Side-chain swaps in a minibinder against an actinomycete protein

The target is a pyridoxamine 5'-phosphate oxidase N-terminal domain-containing protein from Actinomycetota.

Target sequence: MTNMPPARSAGQRKSDVLERLEKDQDAWVSTADRDGGPLLAPLSFVWHDGTLVMCTRATNRTARNLAANGEARIALGHTRDVILIDADAETVAGADLPAAAADAFAAKLAWDPRGRDAWVYLRFRPRRLLAWREENELEGRELMKDGAWRV

Starting binder: SVADDLKDFVKELKELAEKLKKAKTPAEREHIKKSLKMIRHHYVFFLFENSDDIEAILSKGGSEEAKIVRYMMSVIKALFKFLFSLLS

All structures and changes in binding described here come from computation, not measurement.

True or false: with glycine in place of both Glu15 and Met38, the binder holds the target less tightly.

Result: True, predicted binding is far weaker. Glu15, on helix 1, forms a salt bridge with target Arg116, and Met38, on helix 2, rests against target Leu109 and Trp111. Glycine can do neither and tends to loosen helices, though the mutant cannot be placed reliably enough to check. The starting binder remains the working design.

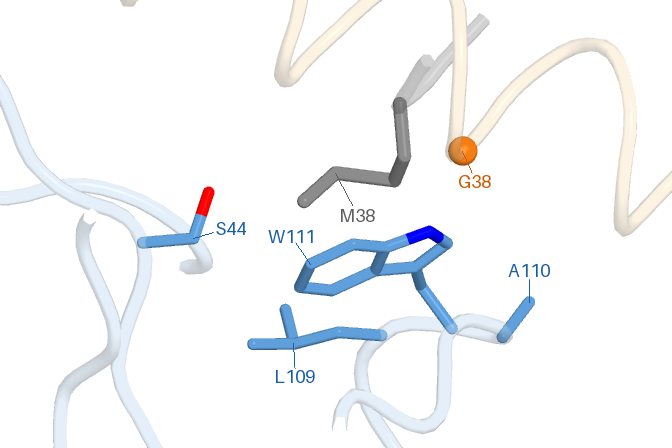
Glycine in place of Met38 near target Leu109 and Trp111, with the old side chain gray, the new orange and target residues blue. Only one of the repeated predictions is pictured each time, with dashes for its possible hydrogen bonds; only those that persist from model to model count as bonds in the text.

Can you tell whether tyrosine in place of His42, with valine in place of Glu49, damages the interface?

Result: Yes, binding likely suffers. On helix 2, Tyr42 keeps histidine's contacts with target Trp111 and Trp119 and adds Cys55. Val49, however, only grazes the target and gives up glutamate's salt bridge to Arg61, which may be the cost.

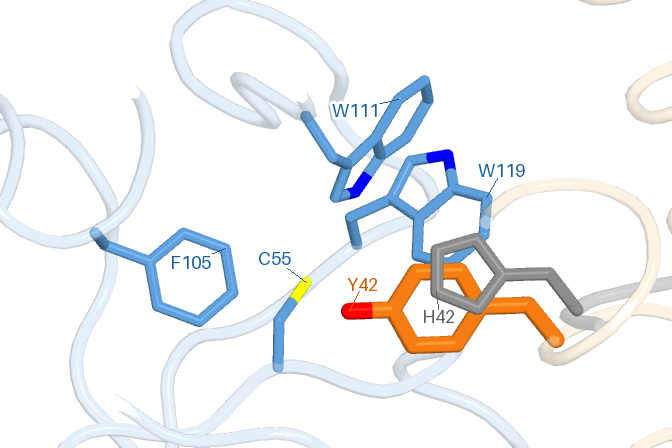
Tyrosine in place of His42, with target Cys55, Trp111 and Trp119.

Does valine in place of Ser35, with proline in place of Glu49, reduce binding?

Result: Yes, predicted binding falls sharply. No reliable complex emerges, so the explanation rests on chemistry. Valine lacks the hydroxyl that Ser35 offers the backbone of target Ala110, while proline removes a charge and may distort helix 2.

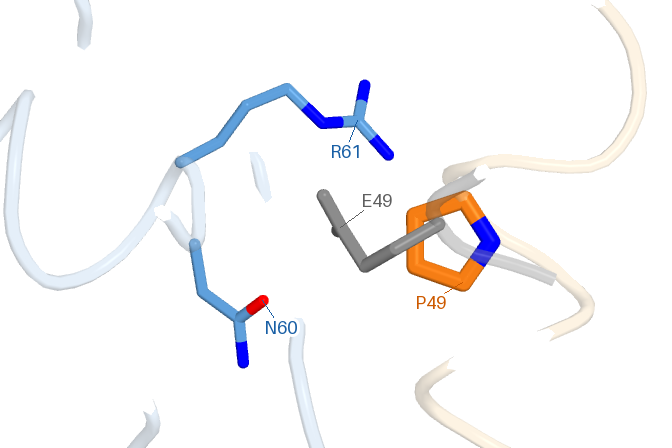
Proline in place of Glu49, overlaid on the earlier design's pose beside target Asn60 and Arg61.

Assume glutamine in place of Asp5 and alanine in place of Glu12. Is binding predicted to drop?

Result: Yes, it is predicted to drop steeply. On helix 1, Gln5 replaces a salt bridge to target Arg57 with a hydrogen bond. Ala12 touches target Trp111 but loses glutamate's hydrogen bond to it and its contact with Arg116. Removing two acids beside target arginines plausibly hurts.

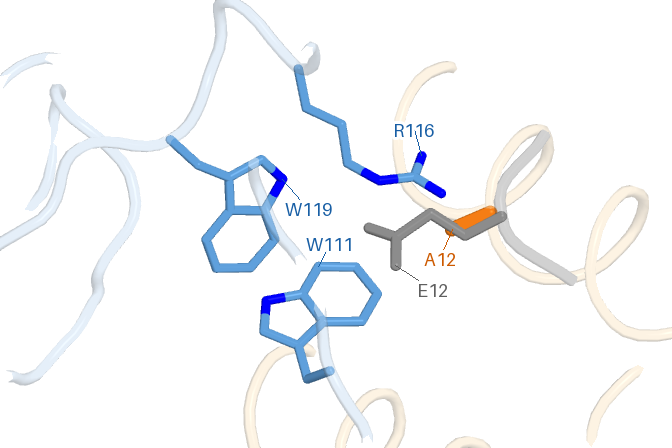
Alanine in place of Glu12, with target Trp111 and Arg116.

With arginine in place of Lys34 and threonine in place of Ser35, does the binder bind more or less avidly?

Result: More avidly, by prediction. Arg34 still lies against target Ala110 and adds a hydrogen bond to the backbone of Lys108, while Thr35 preserves serine's bond to the Ala110 backbone. The added bond may explain the gain, though neither swap is tested alone. Both join the working design.

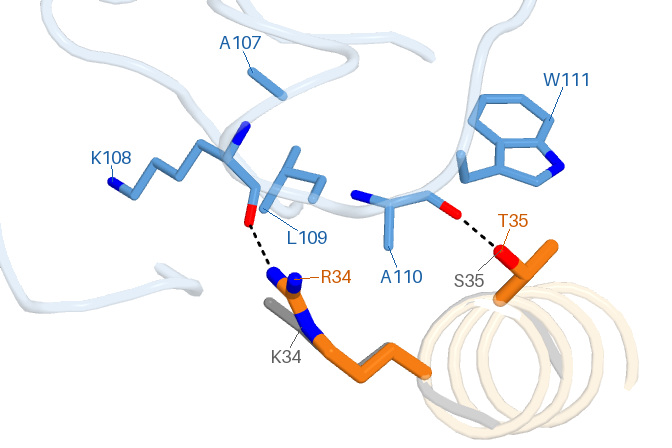
Arginine in place of Lys34 and threonine in place of Ser35, with target Lys108 and Ala110.

True or false: phenylalanine in place of Asp5, with tyrosine in place of Phe9, loosens the working design's grip.

Result: True, modelled binding is weaker. Both rings lie against target Arg57, and Tyr9 adds a hydrogen bond to it, but that apparently cannot make up for the lost Asp5 salt bridge.

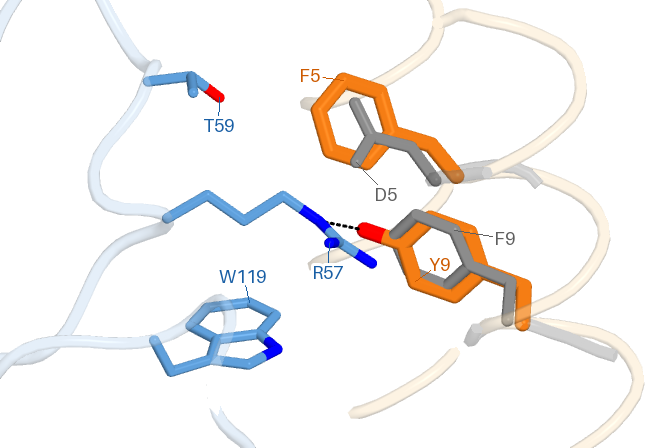
Phenylalanine in place of Asp5 and tyrosine in place of Phe9, around target Arg57.

Would you say that glutamate in place of Asp5, with isoleucine in place of Met38, harms the interface?

Result: Yes, binding is expected to suffer badly. Glu5 keeps the salt bridge to target Arg57 and adds a hydrogen bond to Thr59. The branched Ile38 retains target Trp111 but loses Leu109. These modest changes do not explain so large a fall.

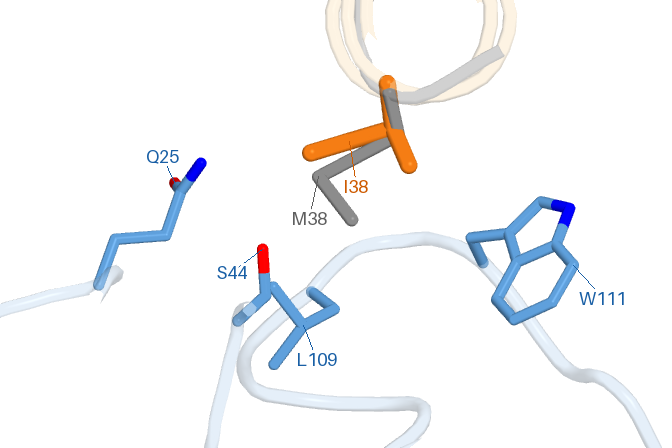
Isoleucine in place of Met38, with target Leu109 and Trp111.

Does lysine in place of Glu15, with glutamine in place of Glu49, reduce binding?

Result: Yes, the predicted reduction is large. Lys15 puts a positive charge beside target Arg116, turning attraction into likely repulsion. Gln49 hydrogen-bonds to target Thr62 and the Arg61 backbone but loses the Arg61 salt bridge. Either change of charge could be responsible.

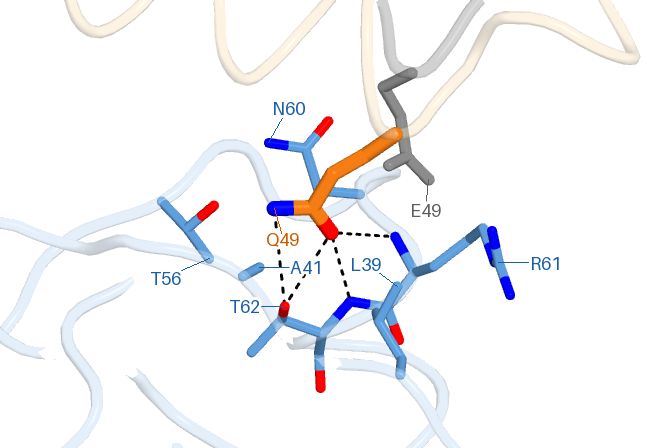
Glutamine in place of Glu49, with target Asn60, Arg61 and Thr62.

Suppose phenylalanine goes in place of Met38. Is binding predicted to drop?

Result: No, it is predicted to stay about level. The ring keeps target Leu109 and Trp111 and also reaches Phe105 and Trp119. Meanwhile the binder's Glu12 and His42 lose contacts with Trp111, perhaps cancelling the benefit. The working design keeps Met38.

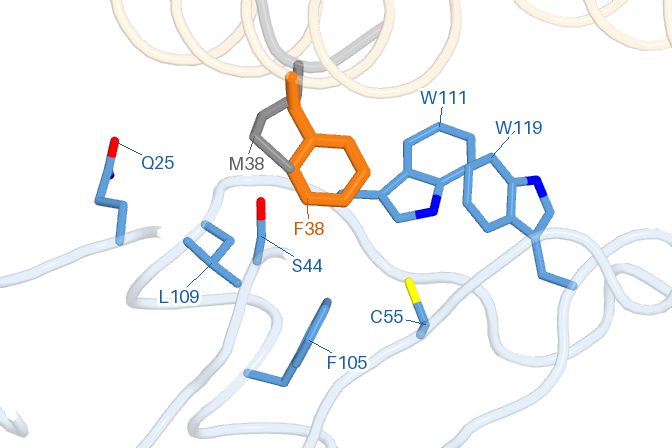
Phenylalanine in place of Met38, among target Phe105, Leu109, Trp111 and Trp119.

With isoleucine in place of Glu12 and arginine in place of Asn50, is binding more or less avid?

Result: More avid, the prediction suggests. Ile12 trades glutamate's hydrogen bond to target Trp111 and contact with Arg116 for hydrophobic packing against Trp111 and Trp119. Where Asn50 has no steady partner, Arg50 hydrogen-bonds to target Thr59, despite the nearby positive charge of Arg64. Either swap could supply the gain, and both are carried forward.

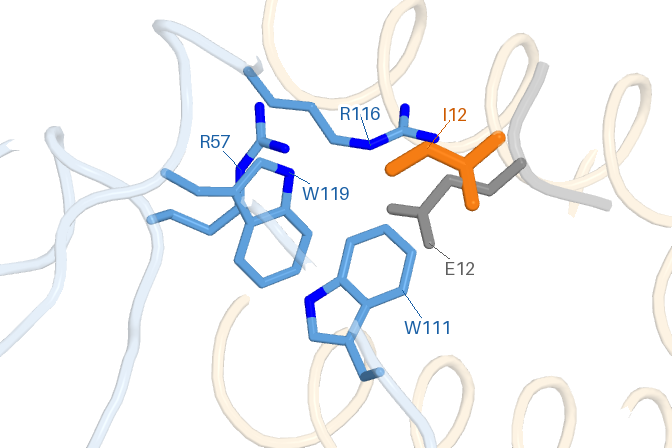
Isoleucine in place of Glu12, with target Trp111, Arg116 and Trp119.

True or false: the mutant with tryptophan in place of Asp5 and valine in place of Thr35 binds less tightly than the working design.

Result: True, computed binding is much weaker. Trp5 spreads over target Arg57, Thr59 and Asn60 but forfeits the salt bridge. Val35 touches target Ala110 and Trp111 but loses the backbone hydrogen bond. Extra packing seems a poor substitute for these polar links.

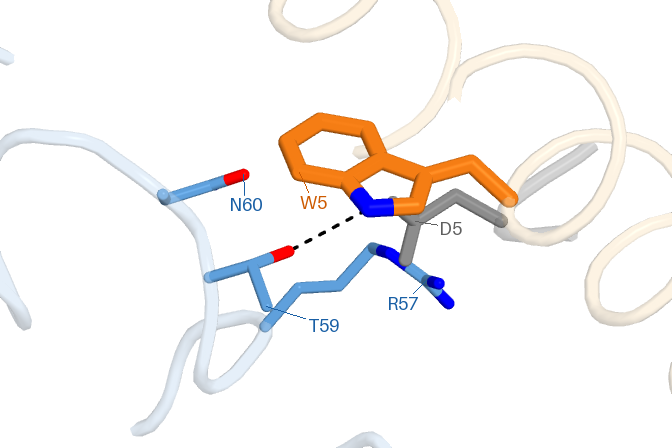
Tryptophan in place of Asp5, with target Arg57, Thr59 and Asn60.

Can you tell whether valine in place of Phe45 damages the interface?

Result: No, predicted binding benefits. On helix 2, Phe45 touches target Pro42 and Leu43, whereas valine touches only Pro42. However, the binder's His41 now settles against Pro42 and hydrogen-bonds to its backbone, and binder His31 regains contact with target Ala110. The smaller side chain may let the helix seat better. Val45 enters the working design.

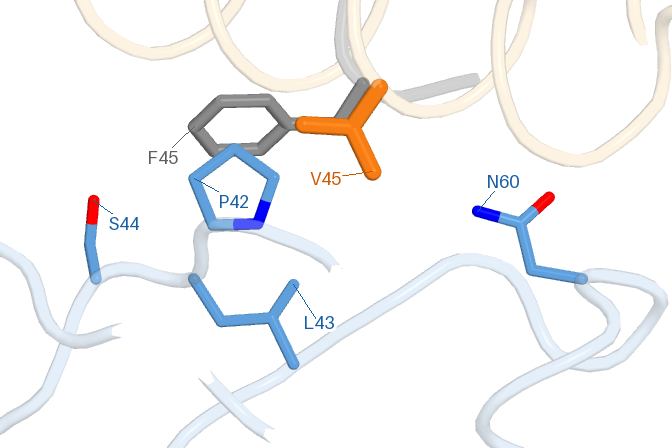
Valine in place of Phe45, with target Pro42 and Leu43.

Does arginine in place of Glu30 reduce binding?

Result: No, modelled binding roughly holds. Neither side chain makes lasting contact with the target from this spot on helix 2, which probably explains why reversing the charge matters little. Glu30 stays.

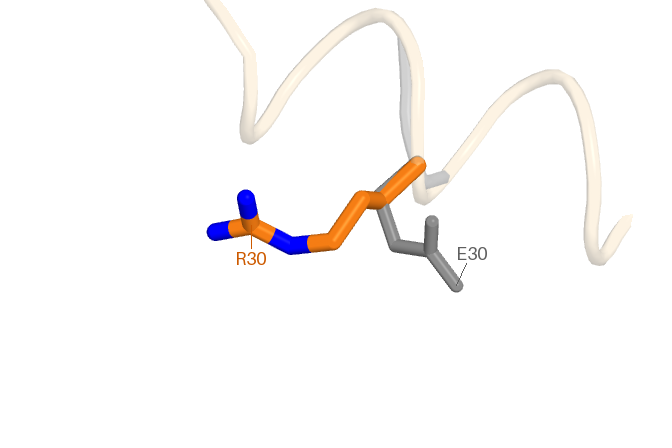
Arginine in place of Glu30, with no target residue near enough to draw.

Assume glutamate in place of Phe9 and tyrosine in place of Arg50. Is binding predicted to drop?

Result: Yes, a drop is predicted. Glu9 gains a salt bridge to target Arg57 but gives up the ring's packing against Arg57 and Trp119. Tyr50 maintains hydrogen bonding to target Thr59, so losing Phe9 is the likelier cause.

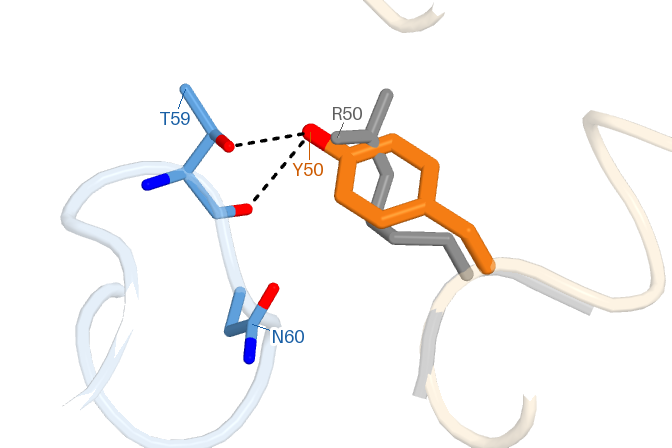
Tyrosine in place of Arg50, with target Thr59 and Asn60.

With serine in place of Met38 and glycine in place of Ser74, does the binder bind more or less avidly?

Result: Apparently neither; predicted binding looks unchanged. Ser38 exchanges methionine's contacts with target Gln25, Ser44, Leu109 and Trp111 for a hydrogen bond to the Leu109 backbone, which may compensate. Position 74, on helix 3, has no steady target partner either way. Neither swap is kept.

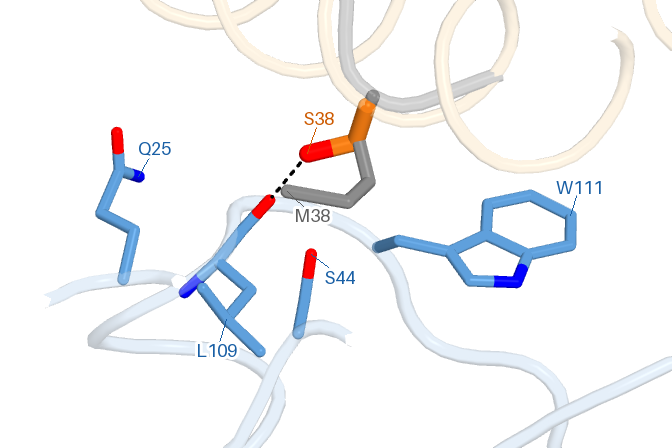
Serine in place of Met38, with target Gln25, Ser44, Leu109 and Trp111.

True or false: asparagine in place of Asp5, with alanine in place of Glu49, weakens binding.

Result: True, and the predicted loss is large. Asn5 hydrogen-bonds to target Arg57 and Thr59 but cannot form a salt bridge. Ala49 still touches target Asn60 but loses glutamate's hydrogen bonds to Thr62 and the Arg61 backbone. Both losses may contribute.

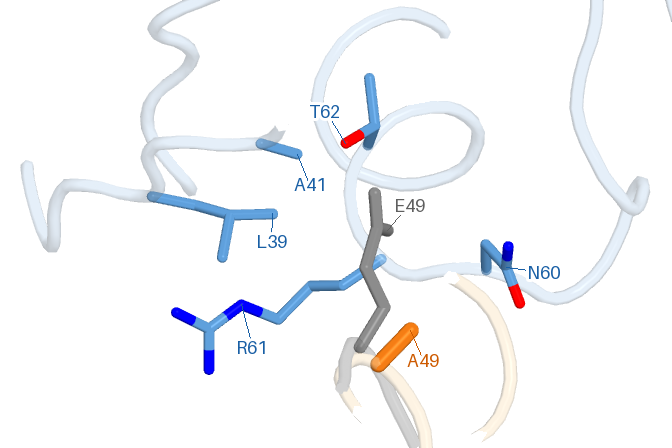
Alanine in place of Glu49, with target Asn60, Arg61 and Thr62.

The best design overall carries Ile12, Arg34, Thr35, Val45 and Arg50. Its interface is confidently modelled, and it is predicted to bind far better than the starting binder.

Final sequence: SVADDLKDFVKILKELAEKLKKAKTPAEREHIKRTLKMIRHHYVVFLFERSDDIEAILSKGGSEEAKIVRYMMSVIKALFKFLFSLLS

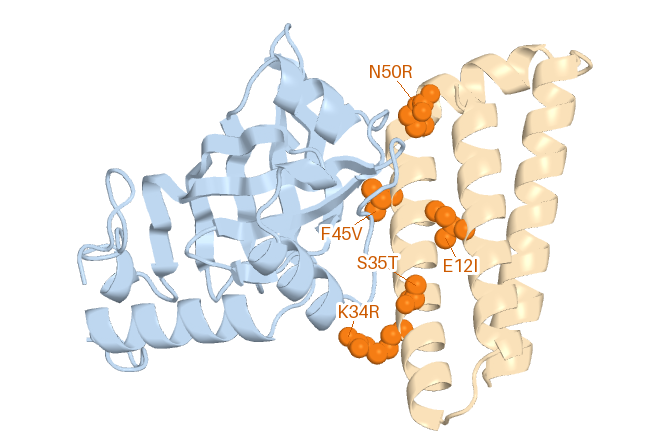
The final complex, with the target pale blue, the binder pale orange and side chains that differ from the start as orange spheres.

The predictions favor acids facing the target's arginines: binder Asp5 and Asp8 at Arg57, Glu15 at Arg116, and Glu49 at the stretch around Arg61. Every mutant that replaces Asp5, Glu15 or Glu49 fares worse, even the one with glutamate at position 5, although each carries a second swap.

Near the target's tryptophans, they favor hydrophobic side chains at binder positions 9 and 12. On helix 2, they favor arginine at 34 and a hydroxyl at 35 to bond with the target backbone, a compact valine at 45, and possibly a side chain at 50 that reaches target Thr59. Position 38 tolerates methionine, phenylalanine or serine, while glycine and isoleucine appear only in poorly ranked double mutants. Above all, the predictions argue against giving up the acids at 5, 15 and 49, or the hydroxyl at 35, even for extra packing.